# A nanobody against the helical face of a DUF4911 protein

A binder for this site on a bacterial DUF4911 domain-containing protein had to cover aromatic and aliphatic side chains spread across helices, while accommodating the charged residues around them. Burying such a surface pays only if the shapes match and polar groups keep a partner or access to water.

The target sequence: MEKTKRFIMSREGIGFFKAILESYEEVALLTVLDGKRGDIQVIFPVCFEETVDGIIADMARFGIAFQEVADV

The starting nanobody, 122 residues long: QVQLQESGGGLVQAGGSLRLSCAVSGSFRRILIMDWYRQAPGKQRELVASLSFDGSTKYADSVKGRFTITRDNAKNTVYLQMNSLKPEDTAVYYCHAVVLSAGPIGRLEDYWGQGTQVTVSS

Structure prediction before any mutation:
């Protein structure tokens, strides 16, 4: 149904990721949990997971720093 | 599937100005970053100026205050206005873009232009 991923990401990275997600018709929801820490949550349909994972890998390739973190 | 075409290079006297253009064509969802790089003979290619999707800019220290990167979204064209040119600015200037690809699964891809020669005489 829907999946959630959580990241610690720089402000610059958050803006970049949001711009990418907004470019899709079925855009995932990015919520800033703690802007000071760069703590974000991304919610998306399961069928969009491969695309989300690919975007994240590409961002890493272009030098955008982030860390995926567990929900707990 | 994306092409970058530079223009506006040439020979100019020290203290002069040039404006470089880079036109982006082809198929993409969004242009995220447009950069200008340069490479002088015997030197490594270096970033000169960068313009992000949100309008933010970055410049190499050696060109701050002299060079300005701007864009025309209607034409998918980025410009580098180069003022107060010095012989040290002599190089081949390359346009570089990071785009989100047009396909159903979007990827970040980067593309380079062929370069345009800038020569600053003393």
């Amino acid at each position: 149904m829907e999946k959630t991923k959580r990241f610690i990401m720089s402000r610059e990275g958050i803006g970049f990721f949001k711009a990418i997600l907004e470019s899709y018709e079925e855009v995932a929801l990015l919520t800033v949990l703690d802007g000071k820490r760069g703590d974000i949550q991304v919610i998306f349909p399961v069928c969009f997971e491969e695309t989300v994972d690919g975007i994240i890998a590409d961002m890493a390739r272009f030098g955008i720093a982030f860390q995926e973190v567990a929900d707990v | 599937q994306v092409q970058l075409q530079e223009s506006g290079g040439g020979l100019v006297q020290a203290g002069g100005s040039l404006r470089l253009s880079c036109a982006v064509s082809g198929s993409f969802r969004r242009i995220l970053i447009m950069d200008w790089y340069r490479q002088a003979p015997g030197k490594q290619r270096e970033l000169v100026a960068s313009l992000s999707f949100d309008g933010s800019t970055k410049y190499a220290d050696s060109v701050k205050g002299r060079f300005t990167i701007t864009r025309d979204n209607a034409k998918n064209t980025v410009y580098l206005q180069m003022n107060s040119l010095k012989p040290e600015d002599t190089a081949v200037y390359y346009c570089h873009a990071v785009v989100l690809s047009a396909g159903p699964i979007g990827r970040l891809e980067d593309y380079w232009g062929q370069g345009t020669q800038v020569t600053v005489s003393s």

Numbering runs sequentially along each chain, with no antibody scheme. All structures and changes in binding were computed, and none was checked by experiment.

In the starting model, the binder's CDR1 lay against target Phe16, Ala19, Ile20, Ser23 and Tyr24, with Phe53 of CDR2 alongside. CDR3 reached from target Ile20 and Tyr24 across to Asp58 and Phe62. Each step mutated the current lead, which was at first this starting design. Mutated positions always belong to the binder.

## CDR3 and CDR1 around target Phe16 and Ile20

Step 1 changed arginine 107 to lysine and leucine 108 to isoleucine, leaving predicted affinity about level. Arg107 had formed a salt bridge with target Asp58, close to the like charge of target Arg61, whereas lysine only grazed Asp58. Leu108 had rested against target Phe16, Ile20, Asp58, Met59 and Phe62. Isoleucine lost Phe16 and Met59 but preserved the backbone hydrogen bonds to Asp58 and Arg61. This conservative pair was tolerated despite its sparser contacts, but was not kept.

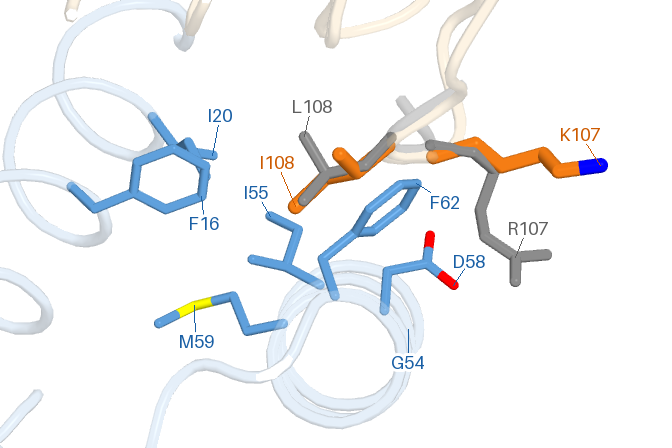
Arginine 107 to lysine and leucine 108 to isoleucine near target Phe16, Ile20, Asp58 and Phe62, with old side chains gray, new ones orange and target residues blue. These views use one predicted model apiece and draw its polar contacts as dashes; only those that persist from model to model count as bonds in the text.

In step 2, leucine 32 to isoleucine with glutamate 109 to valine lowered predicted affinity. Leu32 had covered target Phe16 and Ile20, while Glu109 only brushed target Phe62. The variant could not be placed reliably on the target. Branching nearer the backbone may have spoiled the fit at 32, but either mutation could have been responsible.

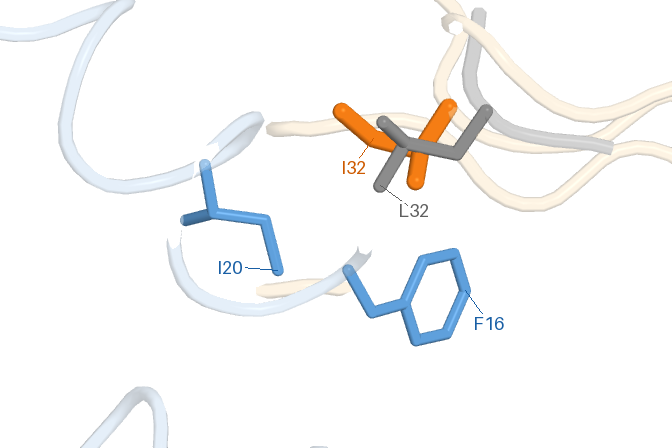
Leucine 32 to isoleucine beside target Phe16 and Ile20.

Step 3 changed leucine 32 to methionine alone, and predicted affinity rose. Methionine touched the same target residues, Phe16 and Ile20, so the gain was not a matter of new partners. Its flexible, unbranched chain may have followed their surfaces more closely. This design became the current lead.

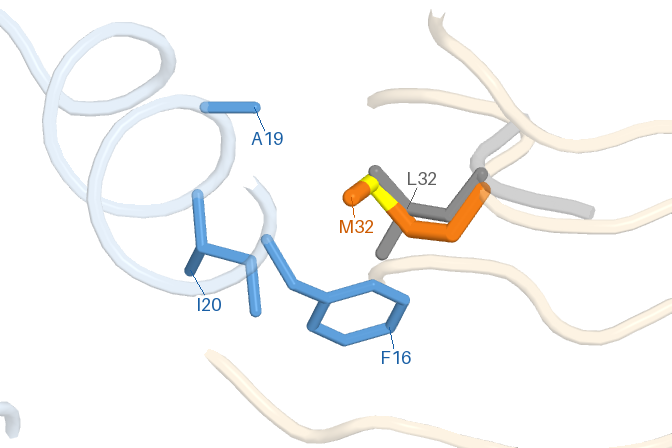
Leucine 32 to methionine near target Phe16, Ala19 and Ile20.

Predicted affinity fell sharply in step 4, which combined glycine 103 to proline with leucine 108 to phenylalanine. Gly103 had made only glancing contact with target Tyr24, while Leu108 sat among several hydrophobic target side chains. No dependable binding pose emerged. A rigid ring may have crowded that space, or proline may have distorted the loop.

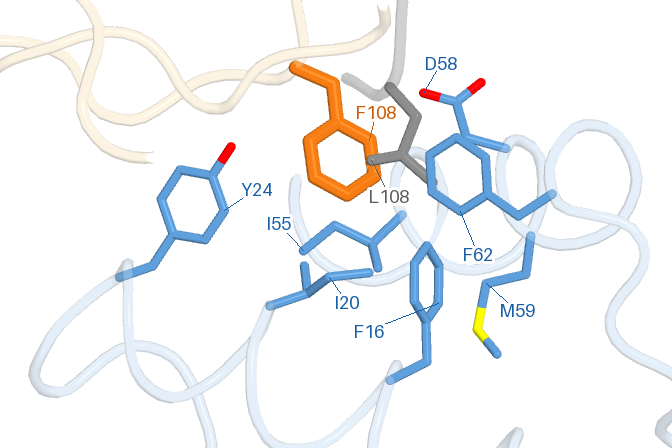
Leucine 108 to phenylalanine among target Phe16, Ile20, Met59 and Phe62.

## The loops around target Ala19 and Tyr24

Glycine 106 to alanine, in step 5, made little difference to predicted affinity. Glycine's backbone hydrogen bond to target Tyr24 gave way to packing against Tyr24 and Ile55. The exchange was apparently an even one, and Gly106 stayed.

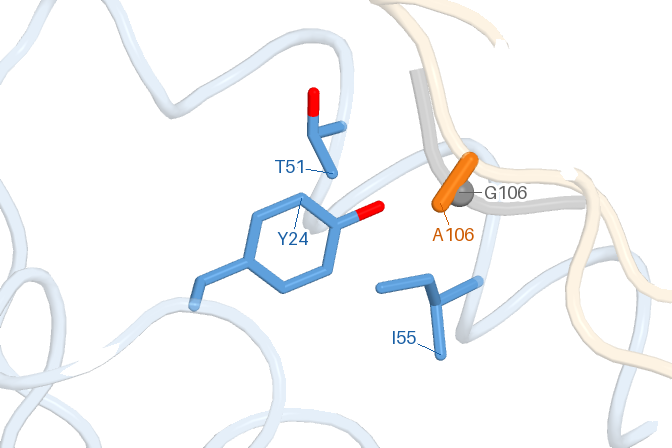
Glycine 106 to alanine near target Tyr24, Thr51 and Ile55.

With arginine 30 to tyrosine in step 6, predicted affinity was much lower. Arg30 had donated a hydrogen bond to the backbone of target Ala19, and the variant had no convincing pose. That bond was at stake, but the broad ring may also have been hard to fit against the helix.

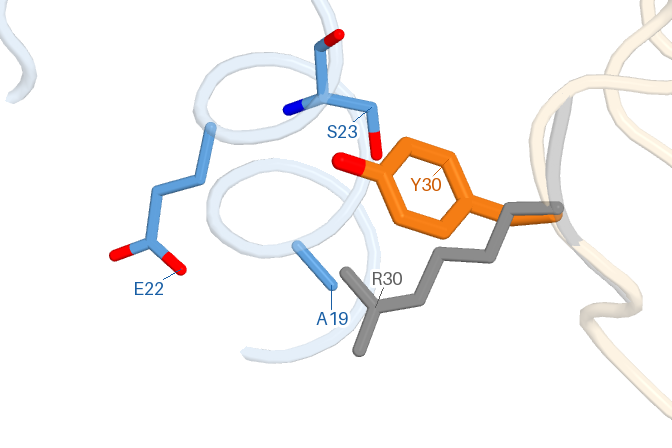
Arginine 30 to tyrosine, laid onto the earlier design's pose, near target Ala19, Glu22 and Ser23.

Step 7 paired methionine 32 to tryptophan with glycine 103 to glutamate, and predicted affinity fell steeply. The complex could not be modelled with confidence. An indole may have been too large for methionine's place against target Phe16 and Ile20, although the new charge near target Tyr24 could also have contributed.

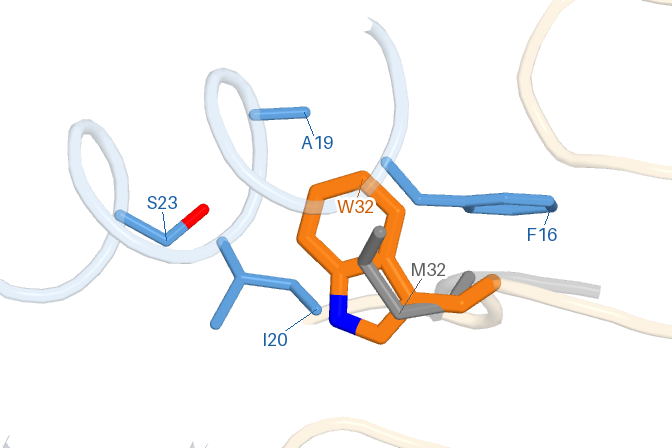
Methionine 32 to tryptophan near target Phe16, Ala19, Ile20 and Ser23.

In step 8, leucine 100 to methionine and leucine 108 to tyrosine gave a far lower predicted affinity. Both leucines had touched target Ile20, with Leu100 also reaching Tyr24, and the variant's placement was uncertain. A ring at 108 had now accompanied a large loss twice, which suggested crowding, though it was never tested alone.

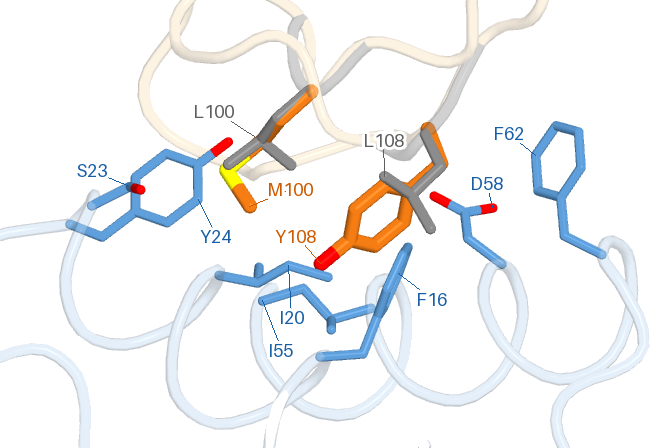
Leucine 100 to methionine and leucine 108 to tyrosine, laid onto the earlier design's pose, near target Phe16, Ile20, Tyr24 and Phe62.

Predicted affinity held roughly steady in step 9, arginine 30 to glycine. The bond to target Ala19 disappeared and neighboring contacts shifted. Binder Met32 traded target Ile20 for Ala19, and binder Ser101 gained hydrogen bonds to target Tyr24. Binder Arg29 stopped packing against target Ser23, and binder Lys58 lost its salt bridge to target Glu12. Arg30 was retained, but seemed dispensable in this lead, pointing to tyrosine's bulk as the likelier trouble in step 6.

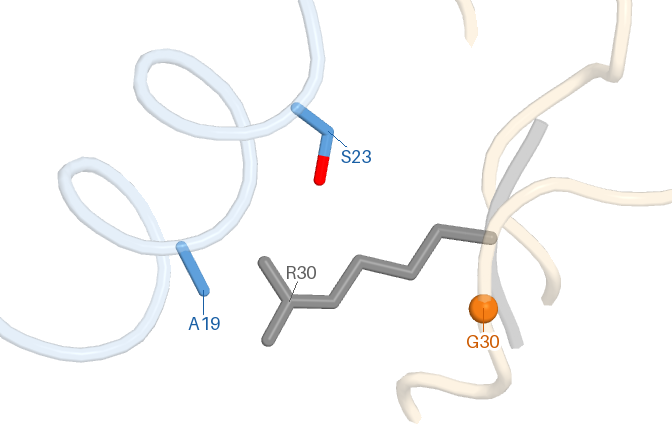
Arginine 30 to glycine near target Ala19 and Ser23.

## The hydrophobic center and the helix at target Gly15

Step 10, leucine 108 to asparagine, brought a large fall in predicted affinity. No reliable pose remained. Asparagine is close to leucine in size, but its amide would have to shed water to sit among target Phe16, Ile20, Met59 and Phe62. This single mutation, read with the earlier variants, suggested that 108 needed a medium-sized aliphatic side chain.

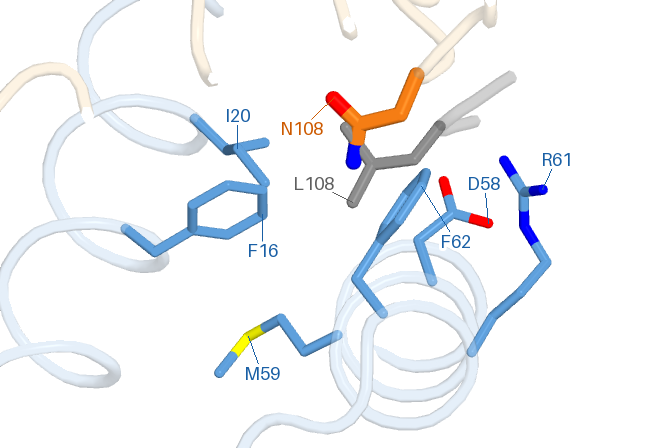
Leucine 108 to asparagine among target Phe16, Ile20, Asp58, Met59 and Phe62.

Step 11 changed phenylalanine 53 to tyrosine and leucine 100 to valine, and predicted affinity was higher. Tyrosine kept the ring's contacts with target Gly15, Phe16 and Ala19 and added hydrogen bonding to the backbone of Gly15 and Phe16. Having no side chain, a glycine leaves the helix backbone open to such an approach. Val100 still met target Ile20 and Tyr24.

Elsewhere, binder Arg30 settled against target Ala19 and Ser23 and formed a salt bridge with Glu22, while binder Lys58 lost its bridge to target Glu12. The new hydroxyl was a plausible contributor, but neither mutation was isolated. Both entered the current lead.

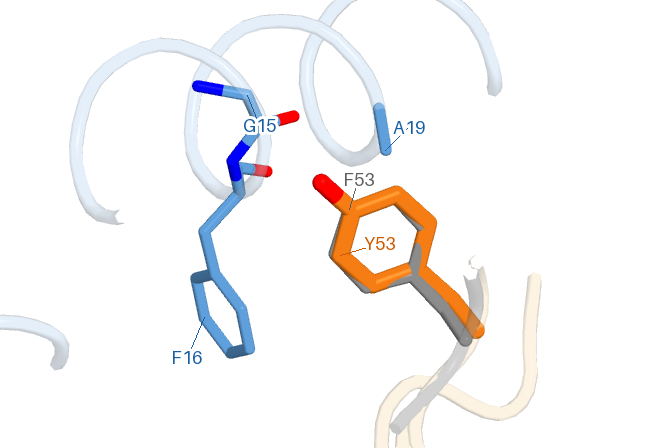
Phenylalanine 53 to tyrosine beside target Gly15, Phe16 and Ala19.

Tyrosine 53 to serine with glycine 106 to asparagine, in step 12, sent predicted affinity far down. The variant lacked a trustworthy pose. Serine offered a hydroxyl without the ring's reach or its cover over target Gly15, Phe16 and Ala19. Asparagine may also have crowded target Tyr24, where alanine had been tolerated.

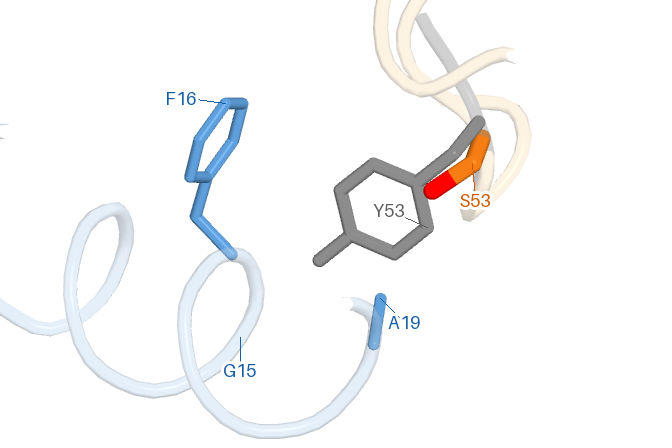
Tyrosine 53 to serine beside target Gly15, Phe16 and Ala19.

In step 13, arginine 30 to leucine and methionine 32 to tryptophan left predicted affinity much lower. Again the binding geometry was unresolved. Leucine could not reproduce the salt bridge to target Glu22, and tryptophan replaced a methionine that now touched target Phe16, Ala19 and Ile20. The large loss echoed step 7, but could not be assigned to tryptophan alone.

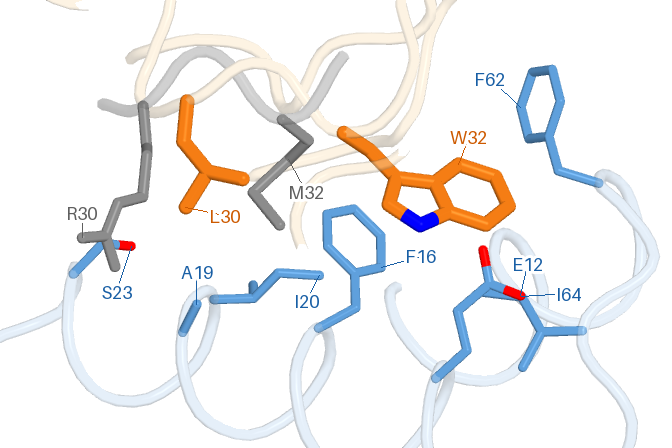
Arginine 30 to leucine and methionine 32 to tryptophan near target Phe16, Ala19, Ile20 and Ser23.

## The polar rim at target Glu22, Glu50 and Thr51

Step 14 introduced glycine 103 to serine and isoleucine 105 to arginine, with essentially unchanged predicted affinity. Neither residue at 103 held a lasting contact with the target. Ile105 had leaned on target Glu50, and arginine formed a salt bridge with it. At the rim, such a bridge may only repay the cost of displacing water. The lead was unchanged.

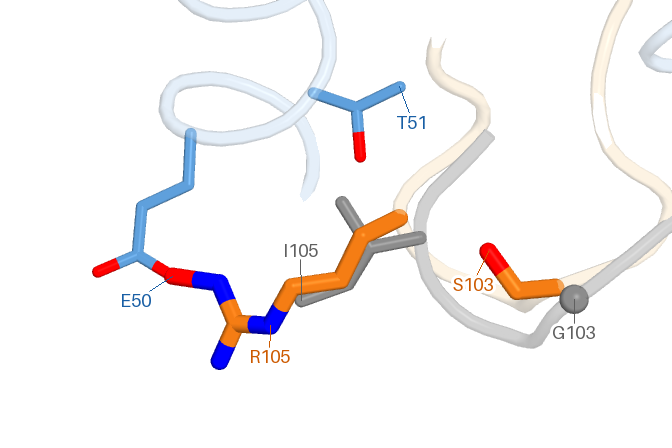
Glycine 103 to serine and isoleucine 105 to arginine, with target Glu50 and Thr51.

Step 15 repeated arginine 30 to glycine, and this time predicted affinity fell. Glycine gave up the hydrogen bond to target Ala19, as before, but also the packing against Ala19 and Ser23 and the salt bridge to Glu22. Arg30 had apparently become more valuable since step 11, so a mutation that was neutral in one lead was costly in the next.

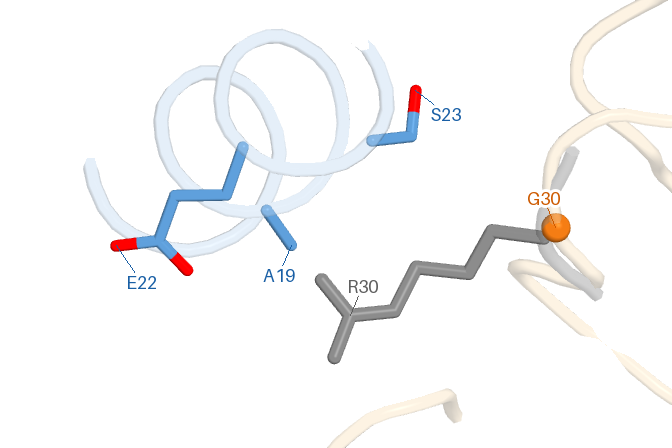
Arginine 30 to glycine near target Ala19, Glu22 and Ser23.

Valine 98 to leucine and isoleucine 105 to glutamate, in step 16, scarcely moved predicted affinity. Leu98 met target Phe62 as valine had, and Glu105 only skimmed target Glu50, Thr51 and Gly54. Binder Arg29 and Gly106 gained hydrogen bonds to the backbone of target Ser23 and Ile55 respectively, while binder Arg107 lost its packing against target Gly54. Neither charge at 105 had come with a gain, and the pair was dropped.

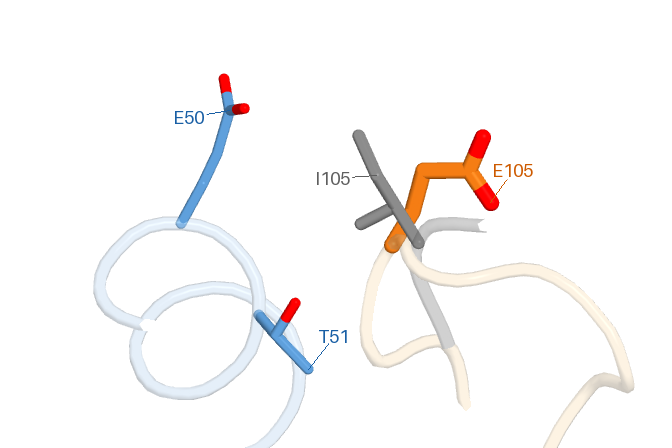
Isoleucine 105 to glutamate near target Glu50 and Thr51.

Step 17 changed serine 101 to threonine and isoleucine 105 to asparagine, and predicted affinity rose. Asn105 exchanged packing against target Glu50 for a hydrogen bond to Thr51, a natural match for a short, neutral amide. Position 101 had no persistent target contact before or after, though threonine could have influenced the loop's shape. Binder Arg29 also bonded to the backbone of target Ser23, as it had without a net gain in step 16. Both mutations were kept, and their shares remained unknown.

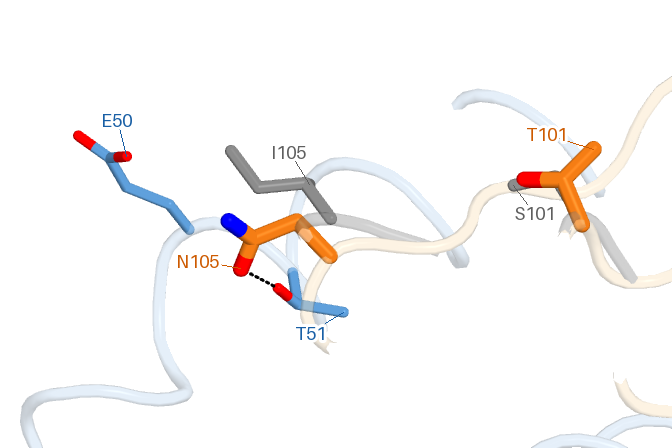
Serine 101 to threonine and isoleucine 105 to asparagine, with target Glu50 and Thr51.

## The whole interface

The best design came from step 17 and carried Met32, Tyr53, Val100, Thr101 and Asn105. Its predicted affinity was far higher than that of the starting design, and its interface was modelled with confidence.

Its sequence: QVQLQESGGGLVQAGGSLRLSCAVSGSFRRIMIMDWYRQAPGKQRELVASLSYDGSTKYADSVKGRFTITRDNAKNTVYLQMNSLKPEDTAVYYCHAVVVTAGPNGRLEDYWGQGTQVTVSS

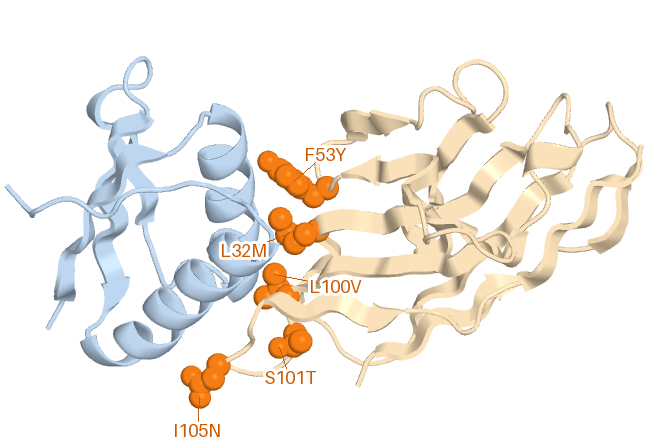
The final complex, with the target pale blue, the binder pale orange and the side chains that differ from the start as orange spheres.

The predictions favored a hydrophobic center of moderately sized side chains. Binder Leu108 covered target Phe16, Ile20, Met59 and Phe62, and flexible Met32 covered target Phe16, Ala19 and Ile20. Binder Ile33, Val98 and Val100 filled in around them.

Around that center, the predictions favored well-placed polar groups: binder Tyr53 against the backbone of target Gly15 and Phe16, binder Arg30 reaching target Glu22, and binder Asn105 at target Thr51. Of these, only Arg30 was tested singly. Small residues suited position 106, while added charge at 105 showed no benefit.

The clearest mutations to avoid were asparagine at 108, tyrosine at 30 and, once its salt bridge had formed, removal of the Arg30 side chain. Rings at 108, tryptophan at 32 and serine at 53 also accompanied large predicted losses, though always alongside another mutation.